User: The target is a SnoaL-like domain-containing protein from Nocardia: MWDGDLALAEQIMAPEFTLRYAQPGADLYDDIHDPATFAAAIDKFRTERPGLRFSTQGQPVVEMTAARTGIVARPYGARVVDATGAVVRDISGTDILRFEDGRIVEVWSVSGGLAGRSFYA

The starting nanobody, numbered sequentially along its chain, is: QVQLQESGGGLVQAGGSLRLSCAASGSTSSIQGYGWYRQAPGKEREFVAAIYSGGITEYADSVKGRFTISRDNAKNTVYLQMNSLKPEDTAVYYCAVALNPWGIVDYWGQGTQVTVSS

Predicted complex (target, then binder):
């Protein structure tokens, strides 16, 4: 999803969902509630930043109360390399995803913002 | 779509002060945060200070109490007041902006050299 797969976003996100970003400066995303708007924002974000890569980090924590319904906590990383190959940004964060019937209905997300660092720094 | 221009760098004796400025132009209404980063030769670029649209500030531990970030919203300009400078503060200082909730820098300035002599 964070790698700009718009079709995947529409498959895994509910028709209406809530994003709850706790990191400083996240106000821009407060009004996004549907997969198409979210996917377009992510696609624009990623295409404007060709050196940016997201990755999963650590093990997820999964608590399912029924098939395809539950909560997943997923630590992640984001890394930016410049044209010379040097790492100029390396941060981590955590998403908590609430699923209903196989679709994400709510996301809690936190990272350190501009002051952020990697879990493995 | 956002251009950043740093100024105010130079040579200063240890214990002295410098004030860096970063003027932003272009599509500035989407800026969620301004940052200052620095990079000494052979080292990774490191965080120095940030100020966010809500006025919250953050500082690296190595500069707390000595550096102050501030902004002038009318001029779309952010400042870094650097006091009690040490030779270890010698680096190229970069202004940065983020338009995203992850703190990924969207636009970098060209950098301004700060050299602190003993």
């Amino acid at each position: 999803m964070w790698d700009g797969d718009l079709a995947l976003a529409e498959q895994i996100m509910a028709p209406e969902f809530t994003l709850r970003y706790a990191q400083p400066g996240a106000d821009l995303y407060d009004d996004i509630h549907d997969p198409a708007t979210f996917a377009a924002a992510i696609d624009k974000f990623r295409t404007e930043r060709p050196g940016l890569r997201f990755s999963t980090q650590g093990q997820p924590v999964v608590e399912m109360t029924a098939a395809r319904t539950g909560i997943v906590a997923r630590p992640y990383g984001a890394r930016v390399v410049d044209a010379t190959g040097a790492v100029v940004r390396d941060i981590s964060g955590t998403d908590i995803l609430r699923f209903e019937d196989g679709r994400i209905v709510e996301v809690w997300s936190v990272s350190g913002g501009l002051a952020g660092r990697s879990f493995y720094a | 779509q956002v251009q950043l221009q740093e100024s105010g760098g130079g040579l200063v004796q240890a214990g002295g002060s410098l004030r860096l400025s970063c003027a932003a132009s272009g599509s500035t209404s989407s800026i969620q945060g301004y940052g200052w980063y620095r990079q000494a030769p052979g080292k990774e670029r490191e965080f120095v200070a940030a100020i966010y649209s809500g006025g919250i500030t953050e500082y690296a531990d190595s500069v707390k109490g000595r550096f102050t970030i501030s902004r002038d919203n009318a001029k779309n300009t952010v400042y870094l007041q650097m006091n009690s400078l040490k030779p270890e503060d010698t680096a190229v200082y970069y202004c940065a902006v983020a338009l995203n909730p992850w703190g990924i820098v969207d636009y970098w300035g060209q950098g301004t050299q700060v050299t602190v002599s003993s």

Model: All structures and binding effects described here are predicted by computation rather than measured in a laboratory.

User: Does L99Y in CDR3 give the nanobody better affinity?

Model: No, predicted affinity is about equal, so the parent sequence stays. Leucine and tyrosine both only graze target R49, and the ring apparently finds little to hold.

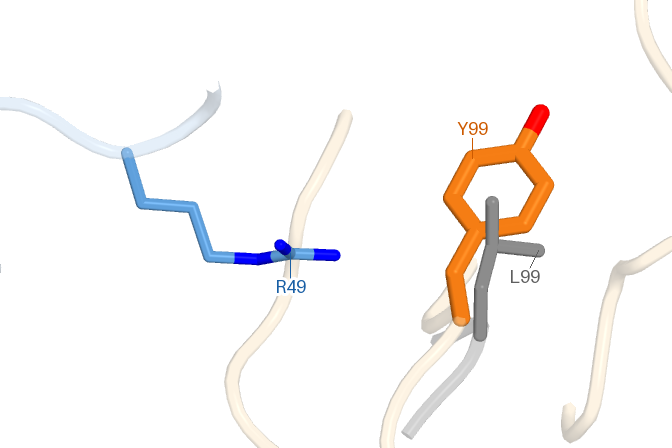
L99Y beside target R49, with the old side chain gray, the new one orange and target residues blue. Each close-up shows one of several predicted models, with close polar atoms joined by dashes; the text counts only contacts that most of the models share.

User: Is there any binding penalty from G35E in CDR1?

Model: Yes, a penalty is predicted, and the mutant cannot be placed reliably. The glycine lies close to target L114, where a charged side chain may crowd a hydrophobic contact.

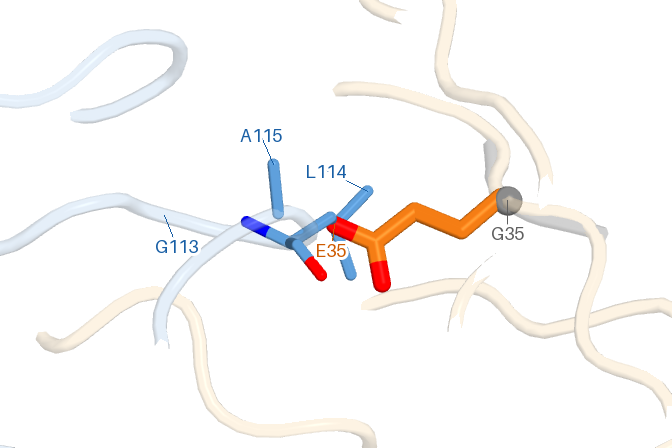
G35E overlaid on the parent's pose, near target G113, L114 and A115.

User: How would A50M in CDR2 and N100S in CDR3 change engagement with the target?

Model: They weaken predicted engagement and leave the pose uncertain. In the parent, A50 rests against target L114 and N100 against target F45. Methionine may be too bulky or serine too short.

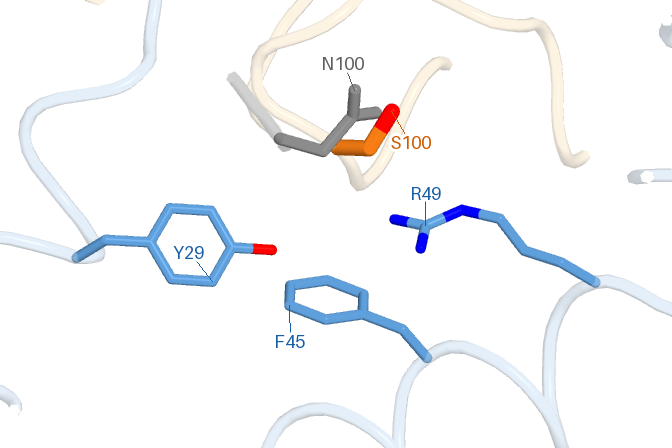
N100S with target Y29, F45 and R49.

User: Do I104F and D106L in CDR3 improve affinity?

Model: No, computed affinity is about the same, and neither is kept. F104 extends isoleucine's contact with target L52 to F54, A78 and I91. L106 trades a salt bridge to target R49 for packing against F45 and R49 and a backbone hydrogen bond. Gains and losses may cancel.

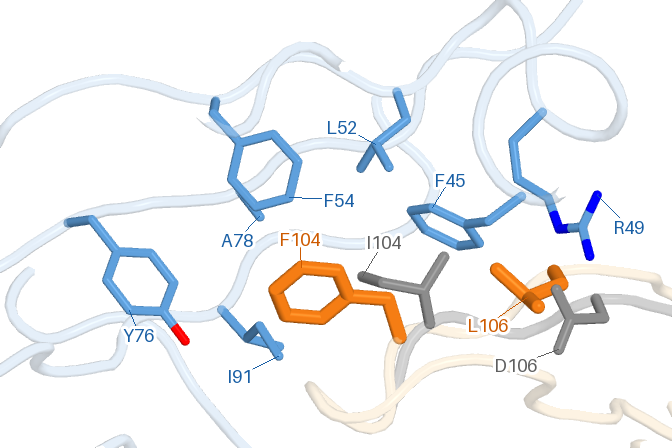
I104F and D106L among target F45, R49, L52, F54, A78 and I91.

User: Is there a penalty for E58K in CDR2 together with D106Q?

Model: Yes, binding is predicted to suffer, with no dependable pose. E58 only brushes target G112 and A115, while neutral glutamine cannot keep D106's salt bridge to target R49. Either substitution could be responsible.

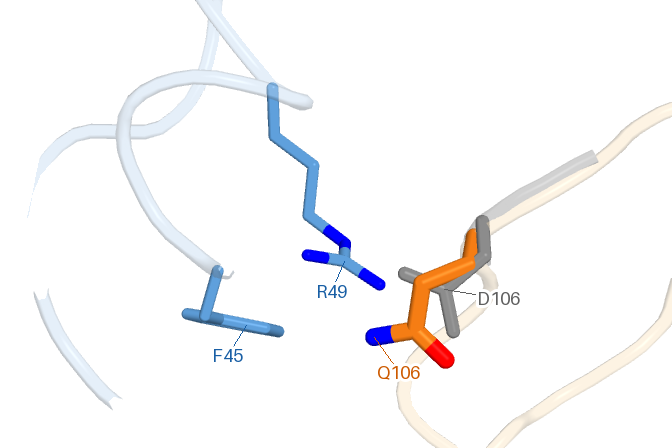
D106Q overlaid on the parent's pose, beside target F45 and R49.

User: What does D106E do to engagement?

Model: It greatly strengthens predicted engagement, and this mutant becomes the parent sequence. Glutamate keeps the salt bridge to target R49, and its extra methylene probably supplies the reach to lie against target F45 and R49 as well. Framework residues Y37 and R45 also gain contacts, with target R89 and V88 respectively.

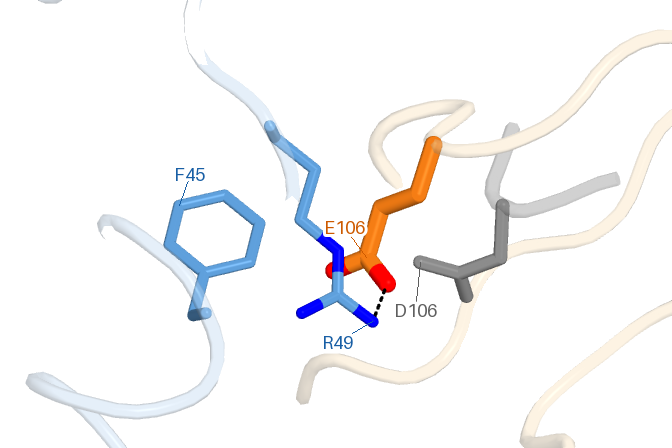
D106E with target F45 and R49.

User: Does Y52V in CDR2, paired with N100F, raise affinity?

Model: No, predicted affinity is far poorer, and the binding mode is unresolved. The parent's Y52 covers target P24, G25 and L114 and hydrogen-bonds to the L114 backbone, which valine's side chain cannot do. Phenylalanine may also fit badly where N100 meets target Y29 and F45.

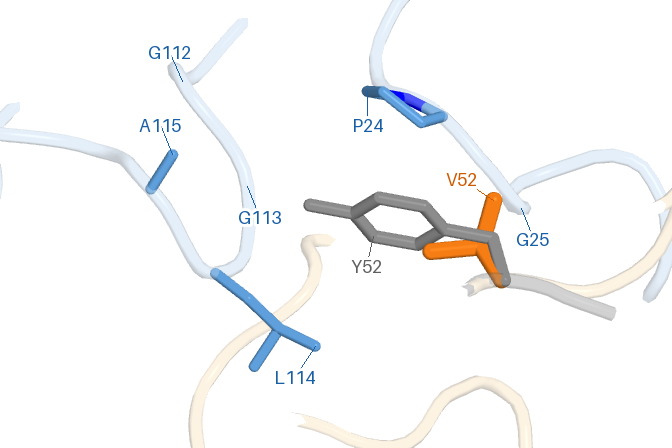
Y52V overlaid on the parent's pose, near target P24, G25 and L114.

User: Does E106K carry a penalty?

Model: Yes, a large one is predicted, and no trustworthy complex emerges. Lysine replaces the salt-bridge partner of target R49 with a like charge, probably turning attraction into repulsion.

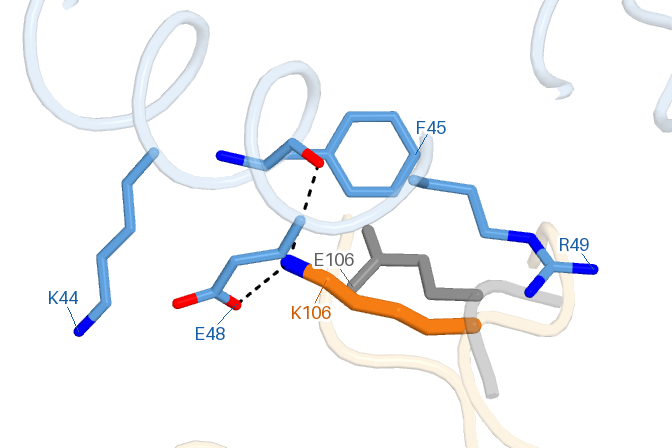
E106K near target K44, F45, E48 and R49.

User: How do L99K and N100Y affect engagement?

Model: They sharply weaken modelled engagement, leaving the placement in doubt. Both parent residues make backbone hydrogen bonds to target Y29, and N100 touches target F45. The added charge or bulk may disturb this stretch of CDR3.

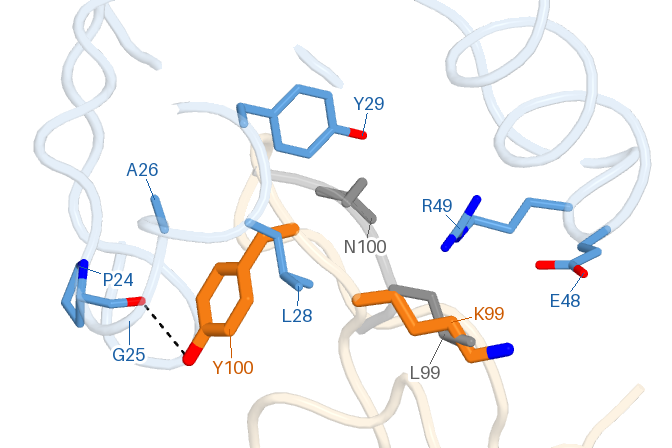
L99K and N100Y near target L28, Y29, E48 and R49.

User: Is affinity better with S53G in CDR2 plus N100S?

Model: No, it is predicted to be much poorer, without a reliable pose. Glycine removes the side chain that meets target L28, and serine shortens the one against target F45. N100 has only changed alongside other residues, so its share is unclear.

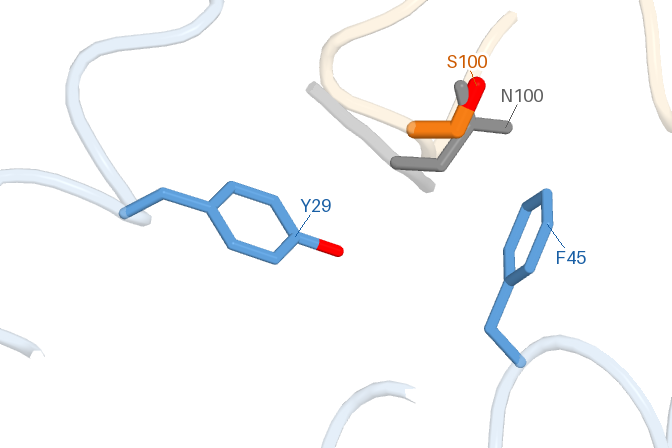
N100S beside target Y29 and F45.

User: Any penalty from Q32L in CDR1 with W102F in CDR3?

Model: Yes, a heavy predicted penalty. L32 touches target G25 and L28 but loses glutamine's hydrogen bond to the target P24 backbone. F102 keeps tryptophan's contacts with target W2, F45 and F54, exchanging I42 for Y76. Framework contacts with target V88 and R89 also disappear, though these changes do not clearly explain so large a drop.

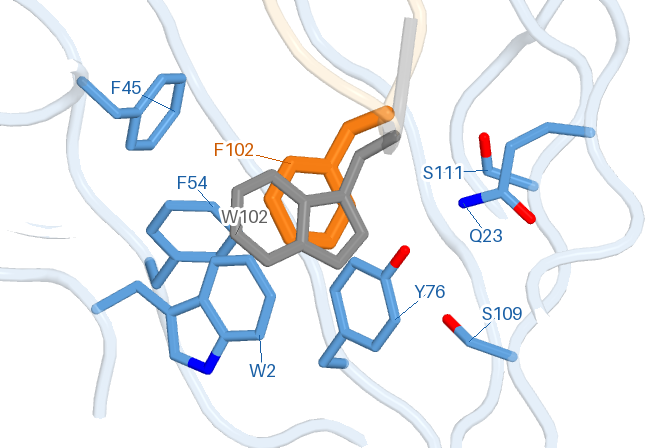
W102F among target W2, F45, F54, Y76 and S111.

User: How would Y52K change engagement?

Model: It greatly weakens predicted engagement, and the pose becomes unreliable. This substitution stands alone, which suggests that a flexible, charged chain cannot replace the tyrosine's flat ring and hydrogen bond at target P24, G25 and L114.

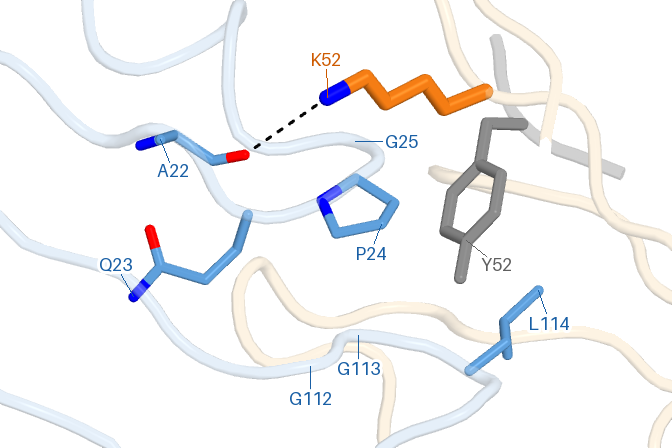
Y52K near target P24, G25, G113 and L114.

User: Does Y52D with Y107S in CDR3 give better affinity?

Model: No, computed affinity falls steeply, with no convincing placement. Aspartate removes the ring over target P24 and L114. Serine is probably too short to keep Y107's hydrogen bond to target E48 and contact with R49.

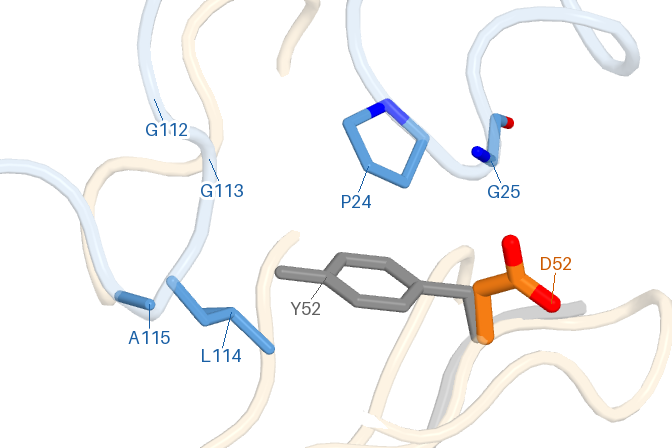
Y52D overlaid on the parent's pose, beside target P24, G25 and L114.

User: Do Q32N and W102R cost any binding?

Model: No, they bring a predicted bonus, and both enter the parent sequence. N32 moves the hydrogen bond from the backbone of target P24 to that of G25. R102 gives up tryptophan's contacts with target W2, I42 and F45, but keeps F54 and the backbone bond to S111. It adds a hydrogen bond to target Y76 and a salt bridge to D95. A charge partner in this aromatic pocket plausibly helps, although neither substitution is tested alone.

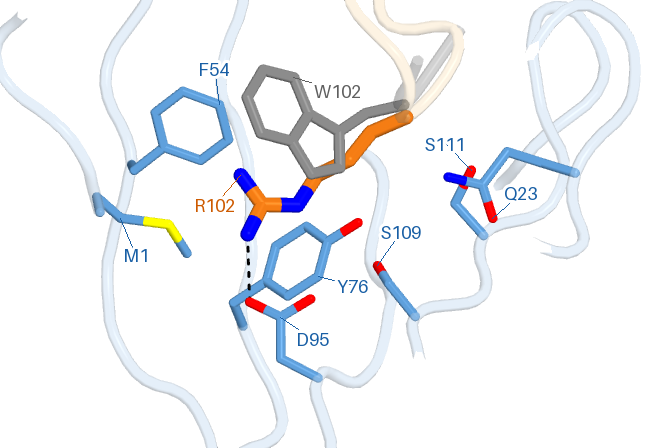
W102R with target F54, Y76, D95 and S111.

User: What happens to engagement with S30P in CDR1 and E106Y?

Model: It is predicted to strengthen, so both are carried forward. Serine only skims target L28, whereas P30 sits against target A41. Y106 loses the salt bridge to target R49 but spreads across D43, R46, R49, L52 and V80, hydrogen-bonding to D43. The binder's L99 also gains packing and a backbone-to-backbone bond with target D43. Broader contact may outweigh the lost charge pair, but the credit cannot be divided.

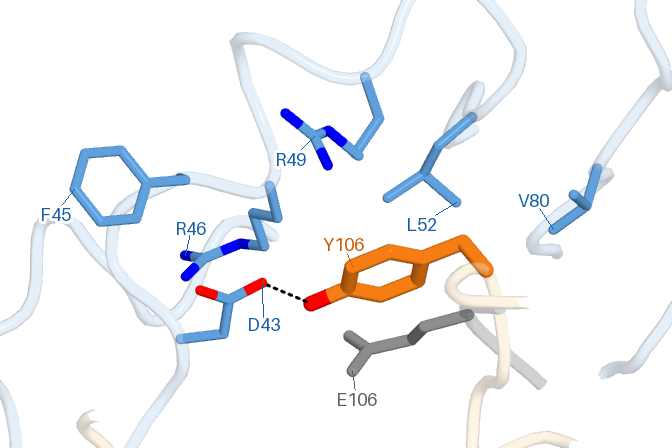
E106Y among target D43, R46, R49, L52 and V80.

User: Do L99F and Y106D improve affinity?

Model: No, predicted affinity is poorer. D106 restores the salt bridge to target R49 but gives up tyrosine's broad contact. F99 meets target Y29 and F45 in place of leucine's partner, D43. Both positions thus let go of target D43, a possible cause.

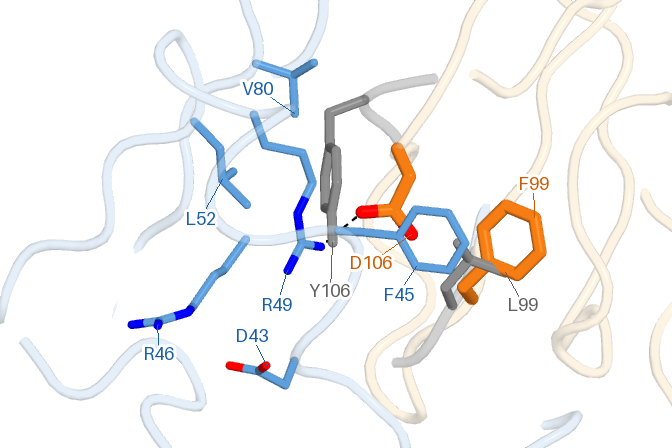
L99F and Y106D near target D43, F45, R46 and R49.

User: Is there a penalty from L99F alone?

Model: Yes, one is predicted, so leucine stays. F99 loses the backbone bond to target D43 and makes only glancing contacts, while the binder's P30 loses its contact with target A41. A ring at 99, neutral earlier as tyrosine, seems to fit poorly once this position lies against D43.

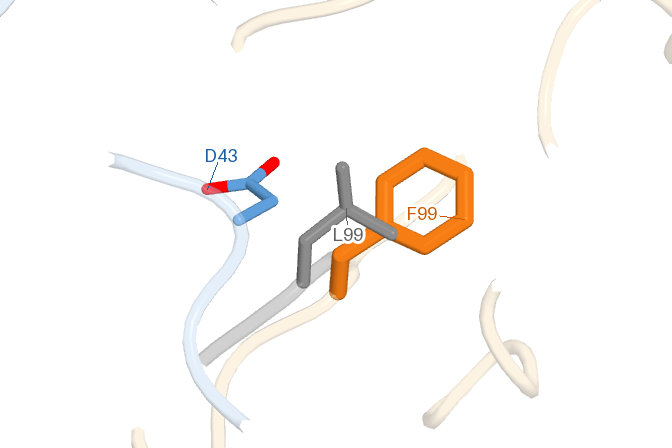
L99F beside target D43.

User: Which design is best overall, and what does this target want from a binder?

Model: The best carries S30P, Q32N, W102R and D106Y, with a confidently modelled interface and far better predicted binding than the start: QVQLQESGGGLVQAGGSLRLSCAASGSTSPINGYGWYRQAPGKEREFVAAIYSGGITEYADSVKGRFTISRDNAKNTVYLQMNSLKPEDTAVYYCAVALNPRGIVYYWGQGTQVTVSS

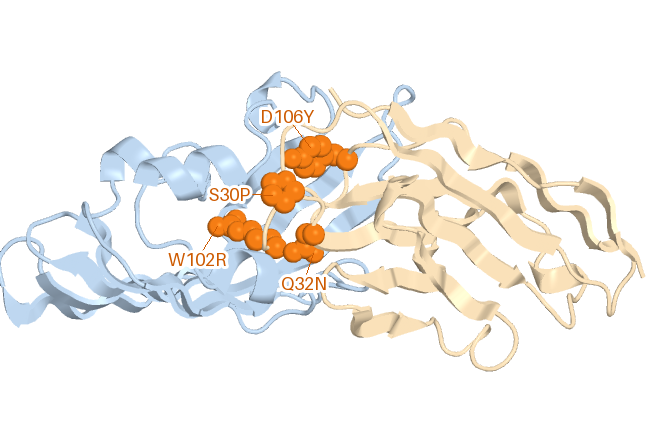
The final complex, with the target pale blue, the binder pale orange and side chains that differ from the start as orange spheres.

The predictions favor enclosing target L114 with the binder's Y37, F47, A50 and Y52, keeping the tyrosine at 52 and glycine at 35. In CDR3, they favor arginine at 102 to reach target D95, alongside N32 in CDR1, and a hydrophobic residue at 104 against target F54, A78 and I91. Position 106 does best with a long side chain beside target R49: glutamate for a salt bridge or, better still when paired with P30, tyrosine reaching target D43.

They disfavor lysine at 52 or 106, glutamate at 35 and phenylalanine at 99, where leucine rests against target D43. N100 is safest kept, since every pair of substitutions that changes it is predicted to bind more weakly.